# Binder variants against a DUF1795 domain-containing protein

The target is a DUF1795 domain-containing protein from Streptosporangiales.

Target sequence: MQWQRIEKPDFGYAVHVPQSWDERPPNLKNSPWETARFGDPTDRRHTVIVFRARTLPGWTAAEVAEEVQTSLRAAGFDDFRITDAQVSGRTGARLDCAKYDTGRVWAVRHYFVVHDDVRFTLGCGSFIPEEDDPLFAAMAERFEILNPV

Starting binder: DELFERYEEKVDEITQNFKESLEDDDEDPAENYQRLAESMSLLGMAAKAAKKNDEGREILEDAIDGR

Backbone model:
């Protein structure tokens, strides 16, 4: 697997995605906190969307995952599971779920990390989760927080 | 409470934009469900914070303004 590193210094992160993927502009009309989205330009069977927002001090990745789970359940997603996950070398959270739509299953793996009152989400989705789950985990591990200390 | 009326209006706006996006054949609807969920979780957490204190109310005001 060959990787490319894409820096977003104004948002304080860098992301590694497959060399073959491209970046598309964020959909700010439907997602005001979306910063970028990435996917294979030749088909849309998988995608990663990066969200960034400020949080109150003391909010955790697990609490973020619980709130997103509530919203996804209301939106008709099912099969929920929240677990600890490593994101950028930090303990974060992963939310697993699925949306069933007309003979297809869209699998969701959201990775959350909170650092210095900022929440980051790697919103990973796939129609082929058996193939993509290791890829998404690797992307979460390689995600970088570019925070001046 | 005027702040929470503005919050409800913002929720309705995002919901309407999402419904319109379902008619747009340039977007995968599954991605837009993910976007809706993330946006609603952010607004919901901000609204919970606003019920607790003035710092929380400032966070909700920022969220309503798209910050």
């Amino acid at each position: 697997m060959q990787w490319q590193r894409i820096e977003k210094p104004d948002f304080g992160y860098a992301v590694h995605v497959p060399q073959s993927w491209d970046e598309r502009p964020p959909n700010l009309k439907n997602s005001p906190w979306e910063t970028a989205r990435f996917g294979d330009p030749t088909d849309r069977r998988h995608t990663v969307i990066v969200f960034r927002a400020r949080t109150l001090p003391g909010w955790t990745a697990a609490e973020v995952a619980e709130e997103v789970q509530t919203s996804l359940r209301a939106a008709g997603f099912d099969d929920f599971r929240i677990t600890d996950a490593q994101v950028s070398g930090r303990t974060g959270a992963r939310l697993d779920c699925a949306k069933y739509d007309t003979g297809r299953v869209w699998a969701v793996r959201h990775y959350f990390v909170v650092h210095d009152d900022v929440r980051f989400t790697l919103g990973c989705g796939s129609f082929i989760p058996e193939e993509d789950d290791p890829l998404f985990a690797a992307m979460a591990e390689r995600f970088e927080i570019l925070n001046p200390v | 409470d005027e702040l929470f009326e503005r919050y409800e209006e913002k929720v309705d706006e995002i919901t309407q934009n999402f419904k319109e996006s379902l008619e747009d054949d340039d977007e995968d609807p599954a991605e837009n469900y993910q976007r809706l969920a993330e946006s609603m979780s952010l607004l919901g957490m901000a609204a919970k914070a606003a019920k607790k204190n003035d710092e929380g109310r400032e966070i909700l005001e920022d969220a309503i303004d798209g910050r």

Every structure and binding outcome described here is a computational prediction, not a measurement.

## 1. E38P

Binder Glu38, in helix 2, touches target Phe51, hydrogen-bonds to Thr121 and forms a salt bridge with Arg119. Does E38P enhance predicted binding?

Prediction: No, it is essentially unaltered. Proline keeps the Phe51 contact and trades the salt bridge for a backbone hydrogen bond, suggesting that the charge is dispensable. The starting binder remains the working design.

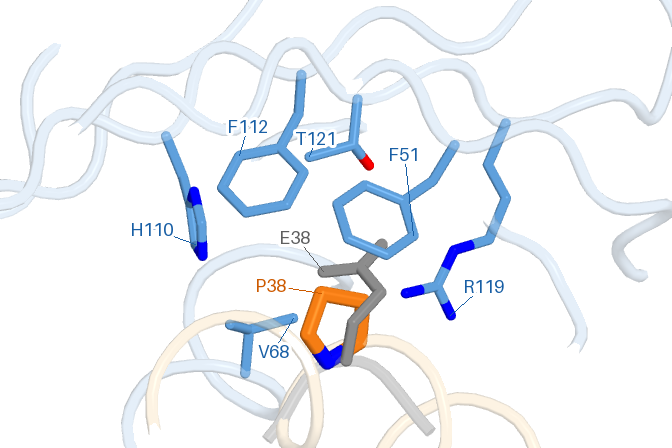
E38P beside target Phe51, Arg119 and Thr121, with the old side chain gray, the new one orange and target residues blue. Each close-up shows one of several predicted models, with close polar atoms joined by dashes; the text goes by what most predictions agree on, which may be fewer bonds.

## 2. G66N

Gly66, in the binder's C-terminal loop, makes no lasting target contact. Would the G66N mutant be expected to bind better or worse than the working design?

Prediction: Better. Asn66 rests against target Pro32, and the backbone of binder Arg67 hydrogen-bonds to target Trp33, probably helping to anchor the tail. G66N is carried forward.

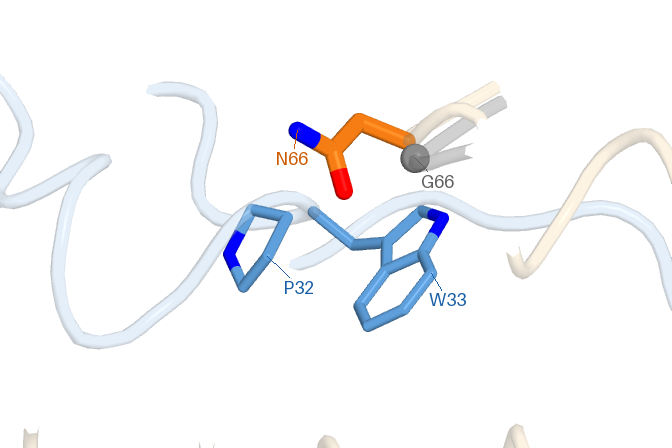
G66N with target Pro32 and Trp33.

## 3. S39R

Binder Ser39, in helix 2, lies against target Trp33. Is S39R predicted to make a stronger binder?

Prediction: No, a weaker one. Arginine reaches target Pro32 as well, but binder Asn17 and Glu20 lose their hold on target Lys29. The long side chain may crowd this target loop. Ser39 stays.

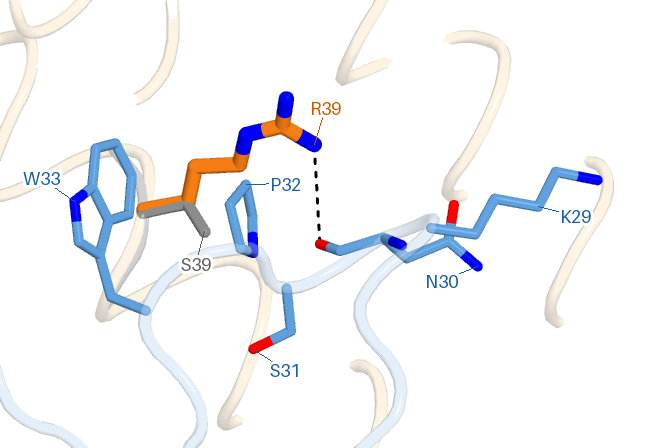
S39R with the target loop from Lys29 to Trp33.

## 4. R35L/A49T

In binder helix 2, Arg35 pairs with target Glu34 and touches Asn27, Asn30, Ser31, Ile49 and Phe51, though it sits near the like-charged Arg37. Binder Ala49 touches target Leu56. Is modelled binding enhanced by R35L/A49T?

Prediction: No, diminished. Leu35 retains only target Ser31, while Thr49 still meets Leu56. Losing arginine's reach and salt bridge is a plausible cause, but neither substitution is tested alone. Both are dropped.

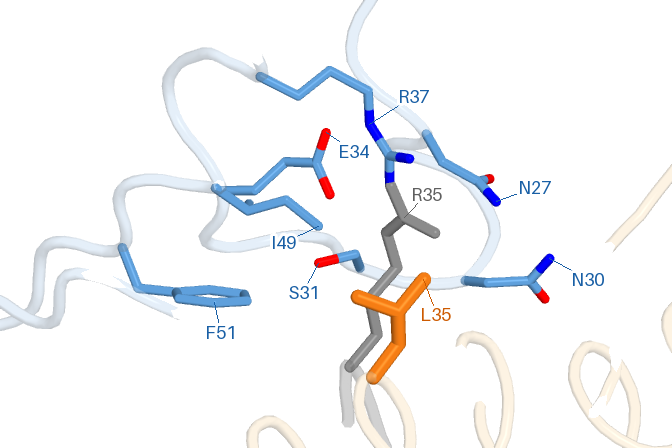
R35L with target Asn27, Asn30, Ser31, Glu34 and Arg37.

## 5. L42P

Binder Leu42, in helix 2, sits against target Trp33 and Ala53. Would the L42P mutant be predicted to bind the target better or worse than the working design?

Prediction: Worse. Proline keeps both partners and adds target Arg119, but binder Ser39 loses target Trp33 and binder Asn66 loses target Pro32. Proline lacks the amide hydrogen that helices use, and may distort this turn more than the one at position 38. It is not kept.

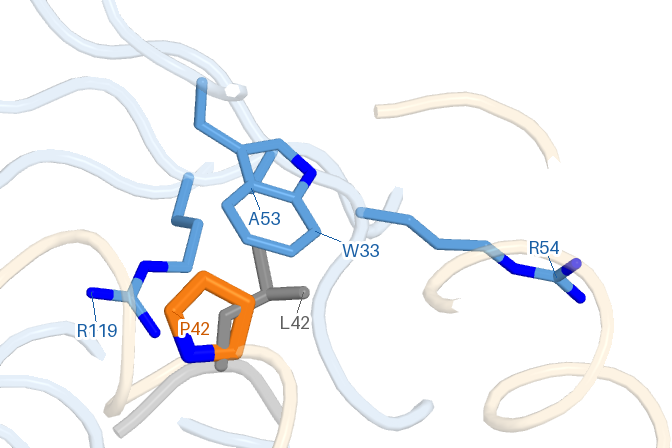
L42P with target Trp33, Ala53 and Arg119.

## 6. N32L/E38M

In binder helix 2, Asn32 only grazes target Asn27 and Asn30, while Glu38 engages target Phe51, Arg119 and Thr121. Is the N32L/E38M mutant expected to be a stronger binder?

Prediction: Yes, stronger. Met38 gives up the salt bridge and nestles among target Phe51, Val68, His110 and Thr121. Leu32 remains at the margin. Nonpolar packing or leucine's greater preference for helices could explain the gain, and this mutant cannot separate them. Both join the working design.

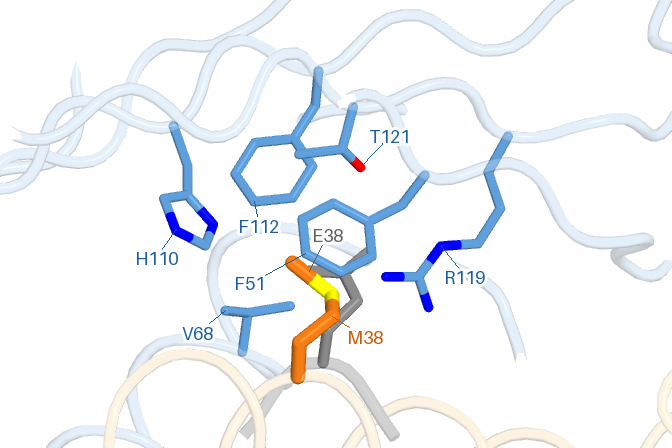
E38M with target Phe51, Val68, His110 and Thr121.

## 7. E31G/Y33I

Early in binder helix 2, Glu31 touches target Trp106, and Tyr33 lies across target Ala75, Phe77 and Lys99. Does E31G/Y33I enhance computed binding?

Prediction: No, it is diminished. Gly31 scarcely reaches Trp106, and Ile33 loses Ala75. Reduced packing and glycine's tendency to loosen helices may both contribute. Neither substitution is retained.

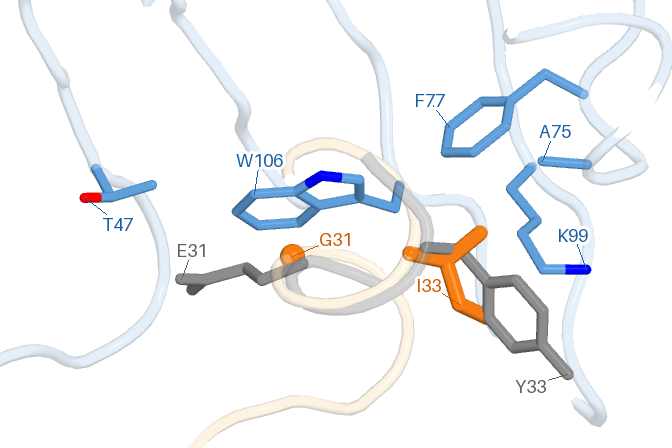
E31G/Y33I with target Ala75, Phe77, Lys99 and Trp106.

## 8. A49D

Binder Ala49, late in helix 2, contacts target Leu56. Would the A49D mutant be predicted to bind better or worse than the working design?

Prediction: Neither; about the same. Aspartate hydrogen-bonds to target Thr55, Trp59 and the Leu56 backbone. These bonds may only repay the cost of stripping water from a charged group. Ala49 stays.

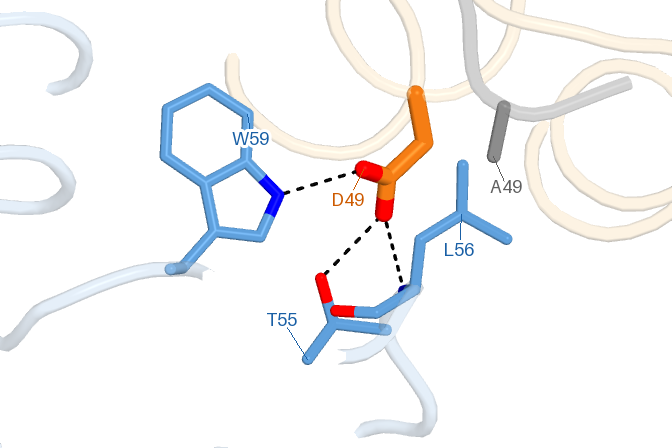
A49D with target Thr55, Leu56 and Trp59.

## 9. M38E

Binder Met38 contacts target Phe51, Val68, His110 and Thr121. M38E restores glutamate while leaving binder Leu32 in place. Is this mutant modelled as a stronger binder?

Prediction: No, it binds about as well. Glutamate regains its bonds to target Arg119 and Thr121, apparently balancing the lost packing, and Leu32 now meets target Asn30. This hints that N32L matters to the gain in mutant 6. The working design keeps Met38.

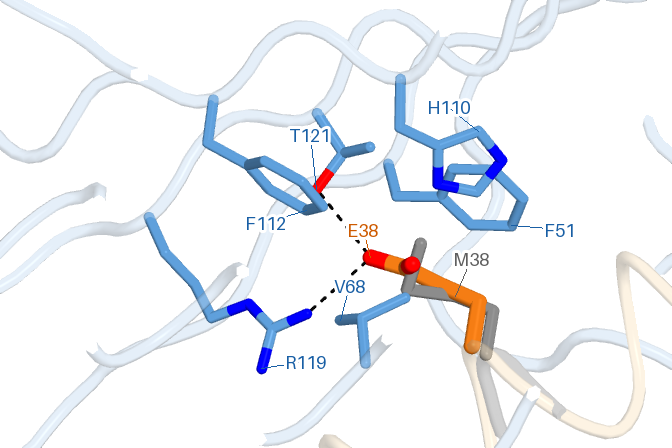
M38E with target Phe51, Arg119 and Thr121.

## 10. S41M

Binder Ser41, in helix 2, touches target Val68, and its backbone hydrogen-bonds to target Ser71. Is predicted binding enhanced by S41M?

Prediction: No, essentially unaltered. Methionine extends to target Leu95, His110 and Phe112 while keeping Val68, but binder Lys48 loses its salt bridge to target Glu67. The gains and losses may cancel. Ser41 stays.

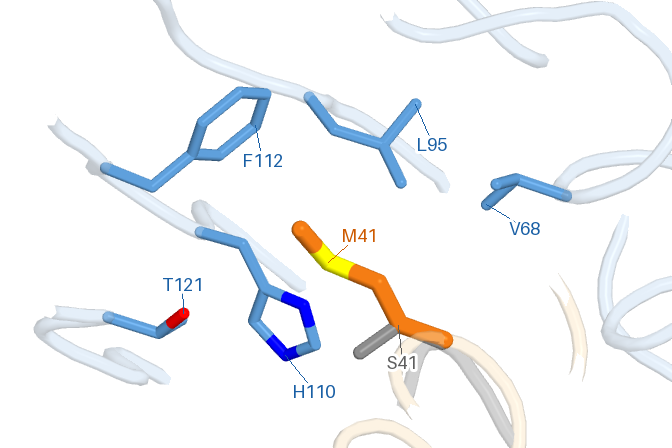
S41M with target Val68, Leu95, His110 and Phe112, the old binder overlaid on the new pose.

## 11. A37Y

Binder Ala37, in helix 2, faces Ser71 and Leu72 on a target helix. Would the A37Y mutant be expected to bind the target better or worse than the working design?

Prediction: Far worse. Tyrosine keeps those neighbors and adds target Ala74 and Ala75, while binder Met45 loses target Val64. The ring is probably too large for the close approach of the two helices, despite its extra contacts. Ala37 stays.

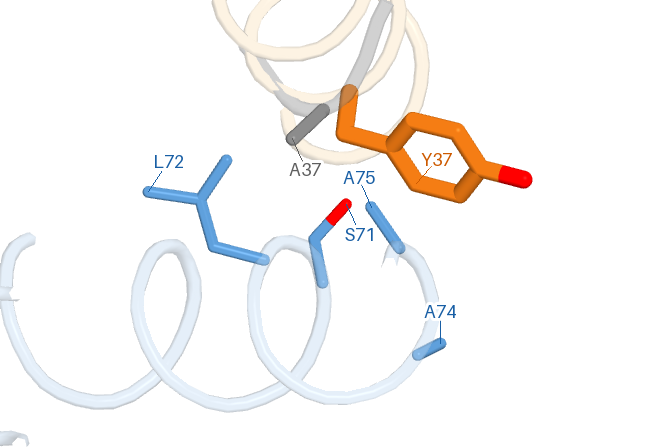
A37Y with target Ser71, Leu72, Ala74 and Ala75.

## 12. L42I

In the working design, binder Leu42 touches target Trp33, Ala53 and Arg119. Is the L42I mutant predicted to be a stronger binder?

Prediction: Yes, stronger. Isoleucine keeps Trp33 and Ala53 but leaves Arg119, and binder Leu32 settles against target Asn30. A side chain that branches nearer the backbone may fit better, though the contacts offer no clear explanation. L42I is carried forward.

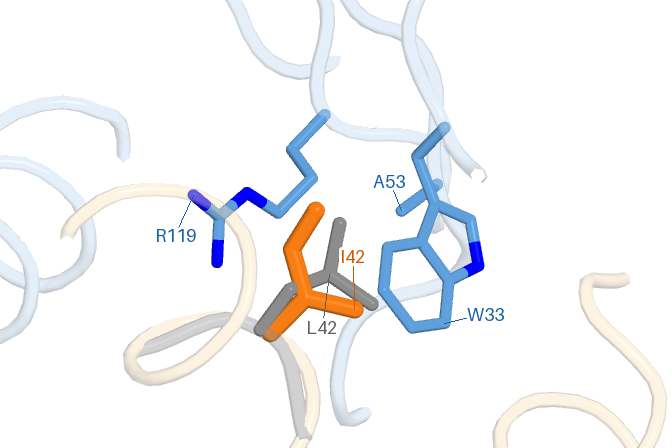
L42I with target Trp33, Ala53 and Arg119.

## 13. E27A/I42T

Binder Glu27, in the loop before helix 2, hydrogen-bonds to target Asn27 and pairs with Arg37. Binder Ile42 touches target Trp33 and Ala53. Does E27A/I42T enhance modelled binding?

Prediction: No, it is essentially unchanged. Ala27 has no stable partner, and Thr42 meets target Trp33 and Arg119. Threonine branches as isoleucine does, which may preserve the fit, and a new salt bridge from binder Glu55 to target Arg54 may offset the lost one. Neither substitution is adopted.

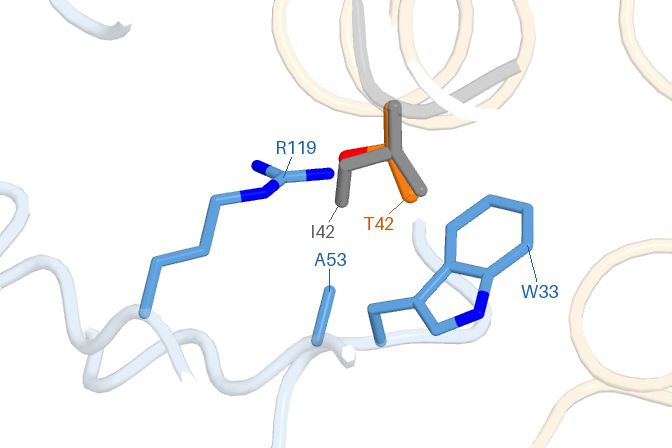
I42T with target Trp33, Ala53 and Arg119.

## 14. Q34S/I59Q

Binder Gln34, in helix 2, hydrogen-bonds to target Trp106 and His110 and touches Val108. Binder Ile59, in helix 3, leans on target Arg54 and Leu56. Would the Q34S/I59Q mutant be predicted to bind better or worse than the working design?

Prediction: Worse. Ser34 touches only target Phe77, apparently too short for glutamine's hydrogen bonds, and polar Gln59 loses the nonpolar Leu56. Either loss could be responsible. Both substitutions are dropped.

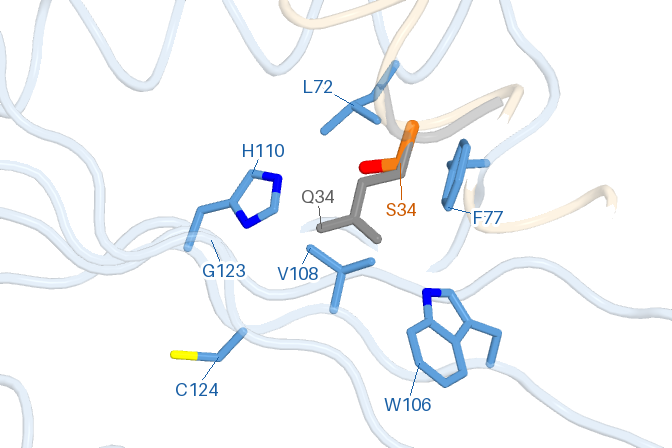
Q34S with target Phe77, Trp106, Val108 and His110.

## 15. E20D

Binder Glu20, in helix 1, forms a salt bridge with target Lys29. Is E20D expected to give a stronger binder?

Prediction: No, it binds about as well. The shorter aspartate only brushes Lys29, suggesting that this salt bridge contributes little, as is common where water competes for the charges. Glu20 stays.

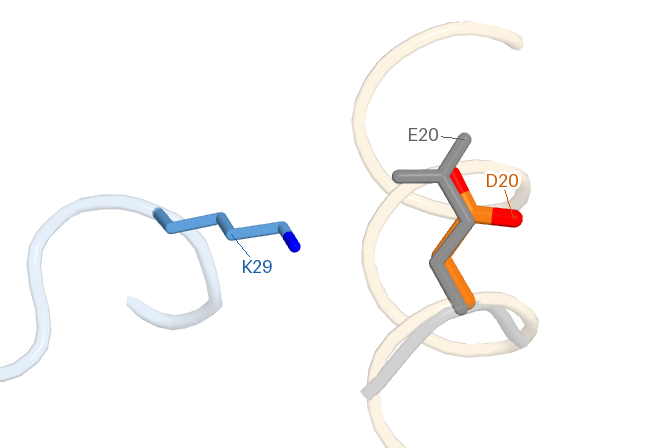
E20D with target Lys29.

## 16. K48Y

Binder Lys48, late in helix 2, lies against target Glu67 and pairs with its charge. Is predicted binding enhanced by K48Y?

Prediction: No, diminished. Tyrosine contacts target Trp59, Glu63, Val64 and Glu67 but cannot form the salt bridge. The binder shifts, and its Ile14 and Asn17 lose target Trp33 and Lys29, respectively. Accommodating the ring seems to cost contacts elsewhere. Lys48 stays.

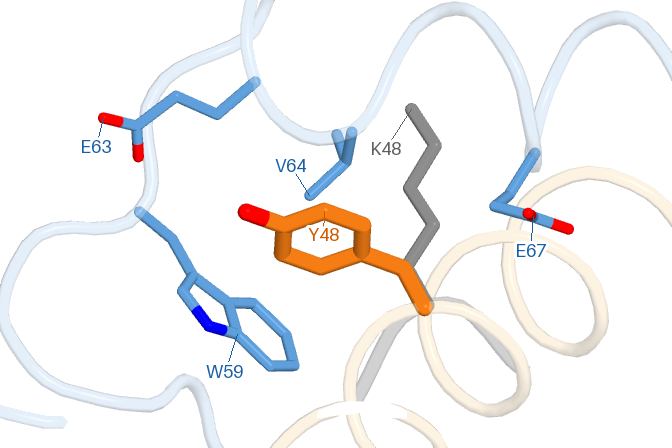
K48Y with target Trp59, Glu63, Val64 and Glu67, the old binder overlaid on the new pose.

## 17. S41Y

Binder Ser41 now hydrogen-bonds to target Arg119 in addition to its contacts with Val68 and Ser71. Would the S41Y mutant be expected to bind better or worse than the working design?

Prediction: Worse. Tyrosine instead meets target His110 and hydrogen-bonds to Thr121. The binder moves, again losing helix 1 contacts with target Trp33 and Lys29. Since flexible methionine is tolerated here, the rigid ring is the likely problem. Ser41 stays.

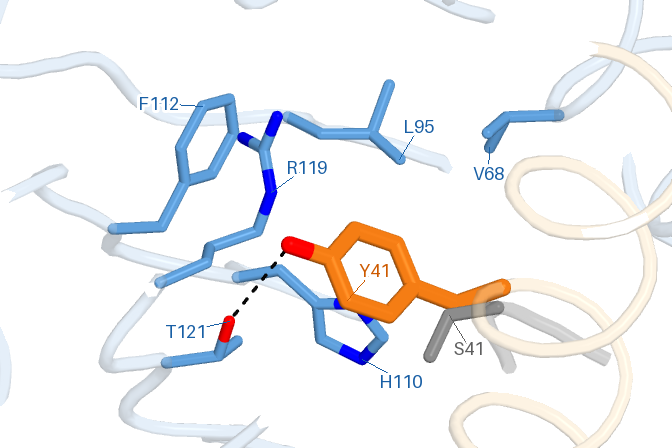
S41Y with target Val68, His110, Arg119 and Thr121, the old binder overlaid on the new pose.

## What the predictions favor

The best design overall carries N32L/E38M/L42I/G66N. It is predicted to bind far better than the starting binder, and its interface is modelled with confidence.

Final binder: DELFERYEEKVDEITQNFKESLEDDDEDPAELYQRLAMSMSILGMAAKAAKKNDEGREILEDAIDNR

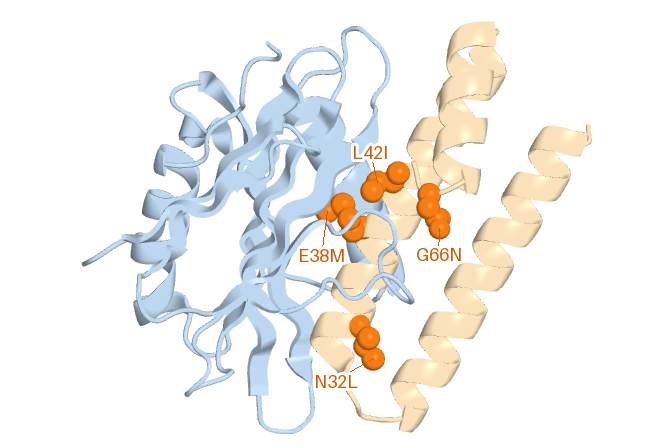
The final complex, with the target pale blue, the binder pale orange and side chains that differ from the start as orange spheres.

Binder helix 2 carries most of the modelled interface. The predictions favor a small residue at position 37, facing target Ser71 and Leu72, and serine or flexible methionine at 41. At 42, beside target Trp33 and Ala53, they prefer isoleucine to leucine, and similarly branched threonine appears tolerated. Position 38 accepts either methionine's packing or glutamate's polar bonds, with leucine at 32 a likely asset. In the binder's tail, asparagine at 66 is favored against target Pro32.

The predictions also support keeping binder Lys48 opposite target Glu67. The case for binder Glu31, aromatic Tyr33, hydrogen-bonding Gln34, long and positive Arg35 and nonpolar Ile59 is less certain, because each is changed only as part of a pair. Binder positions 20, 27 and 49 look more forgiving.

The substitutions to avoid are tyrosine at 41, 48 and especially 37, arginine at 39, and proline at 42. Each adds a local contact yet lowers predicted binding, so the predictions favor side chains that fit without disturbing the rest of the interface.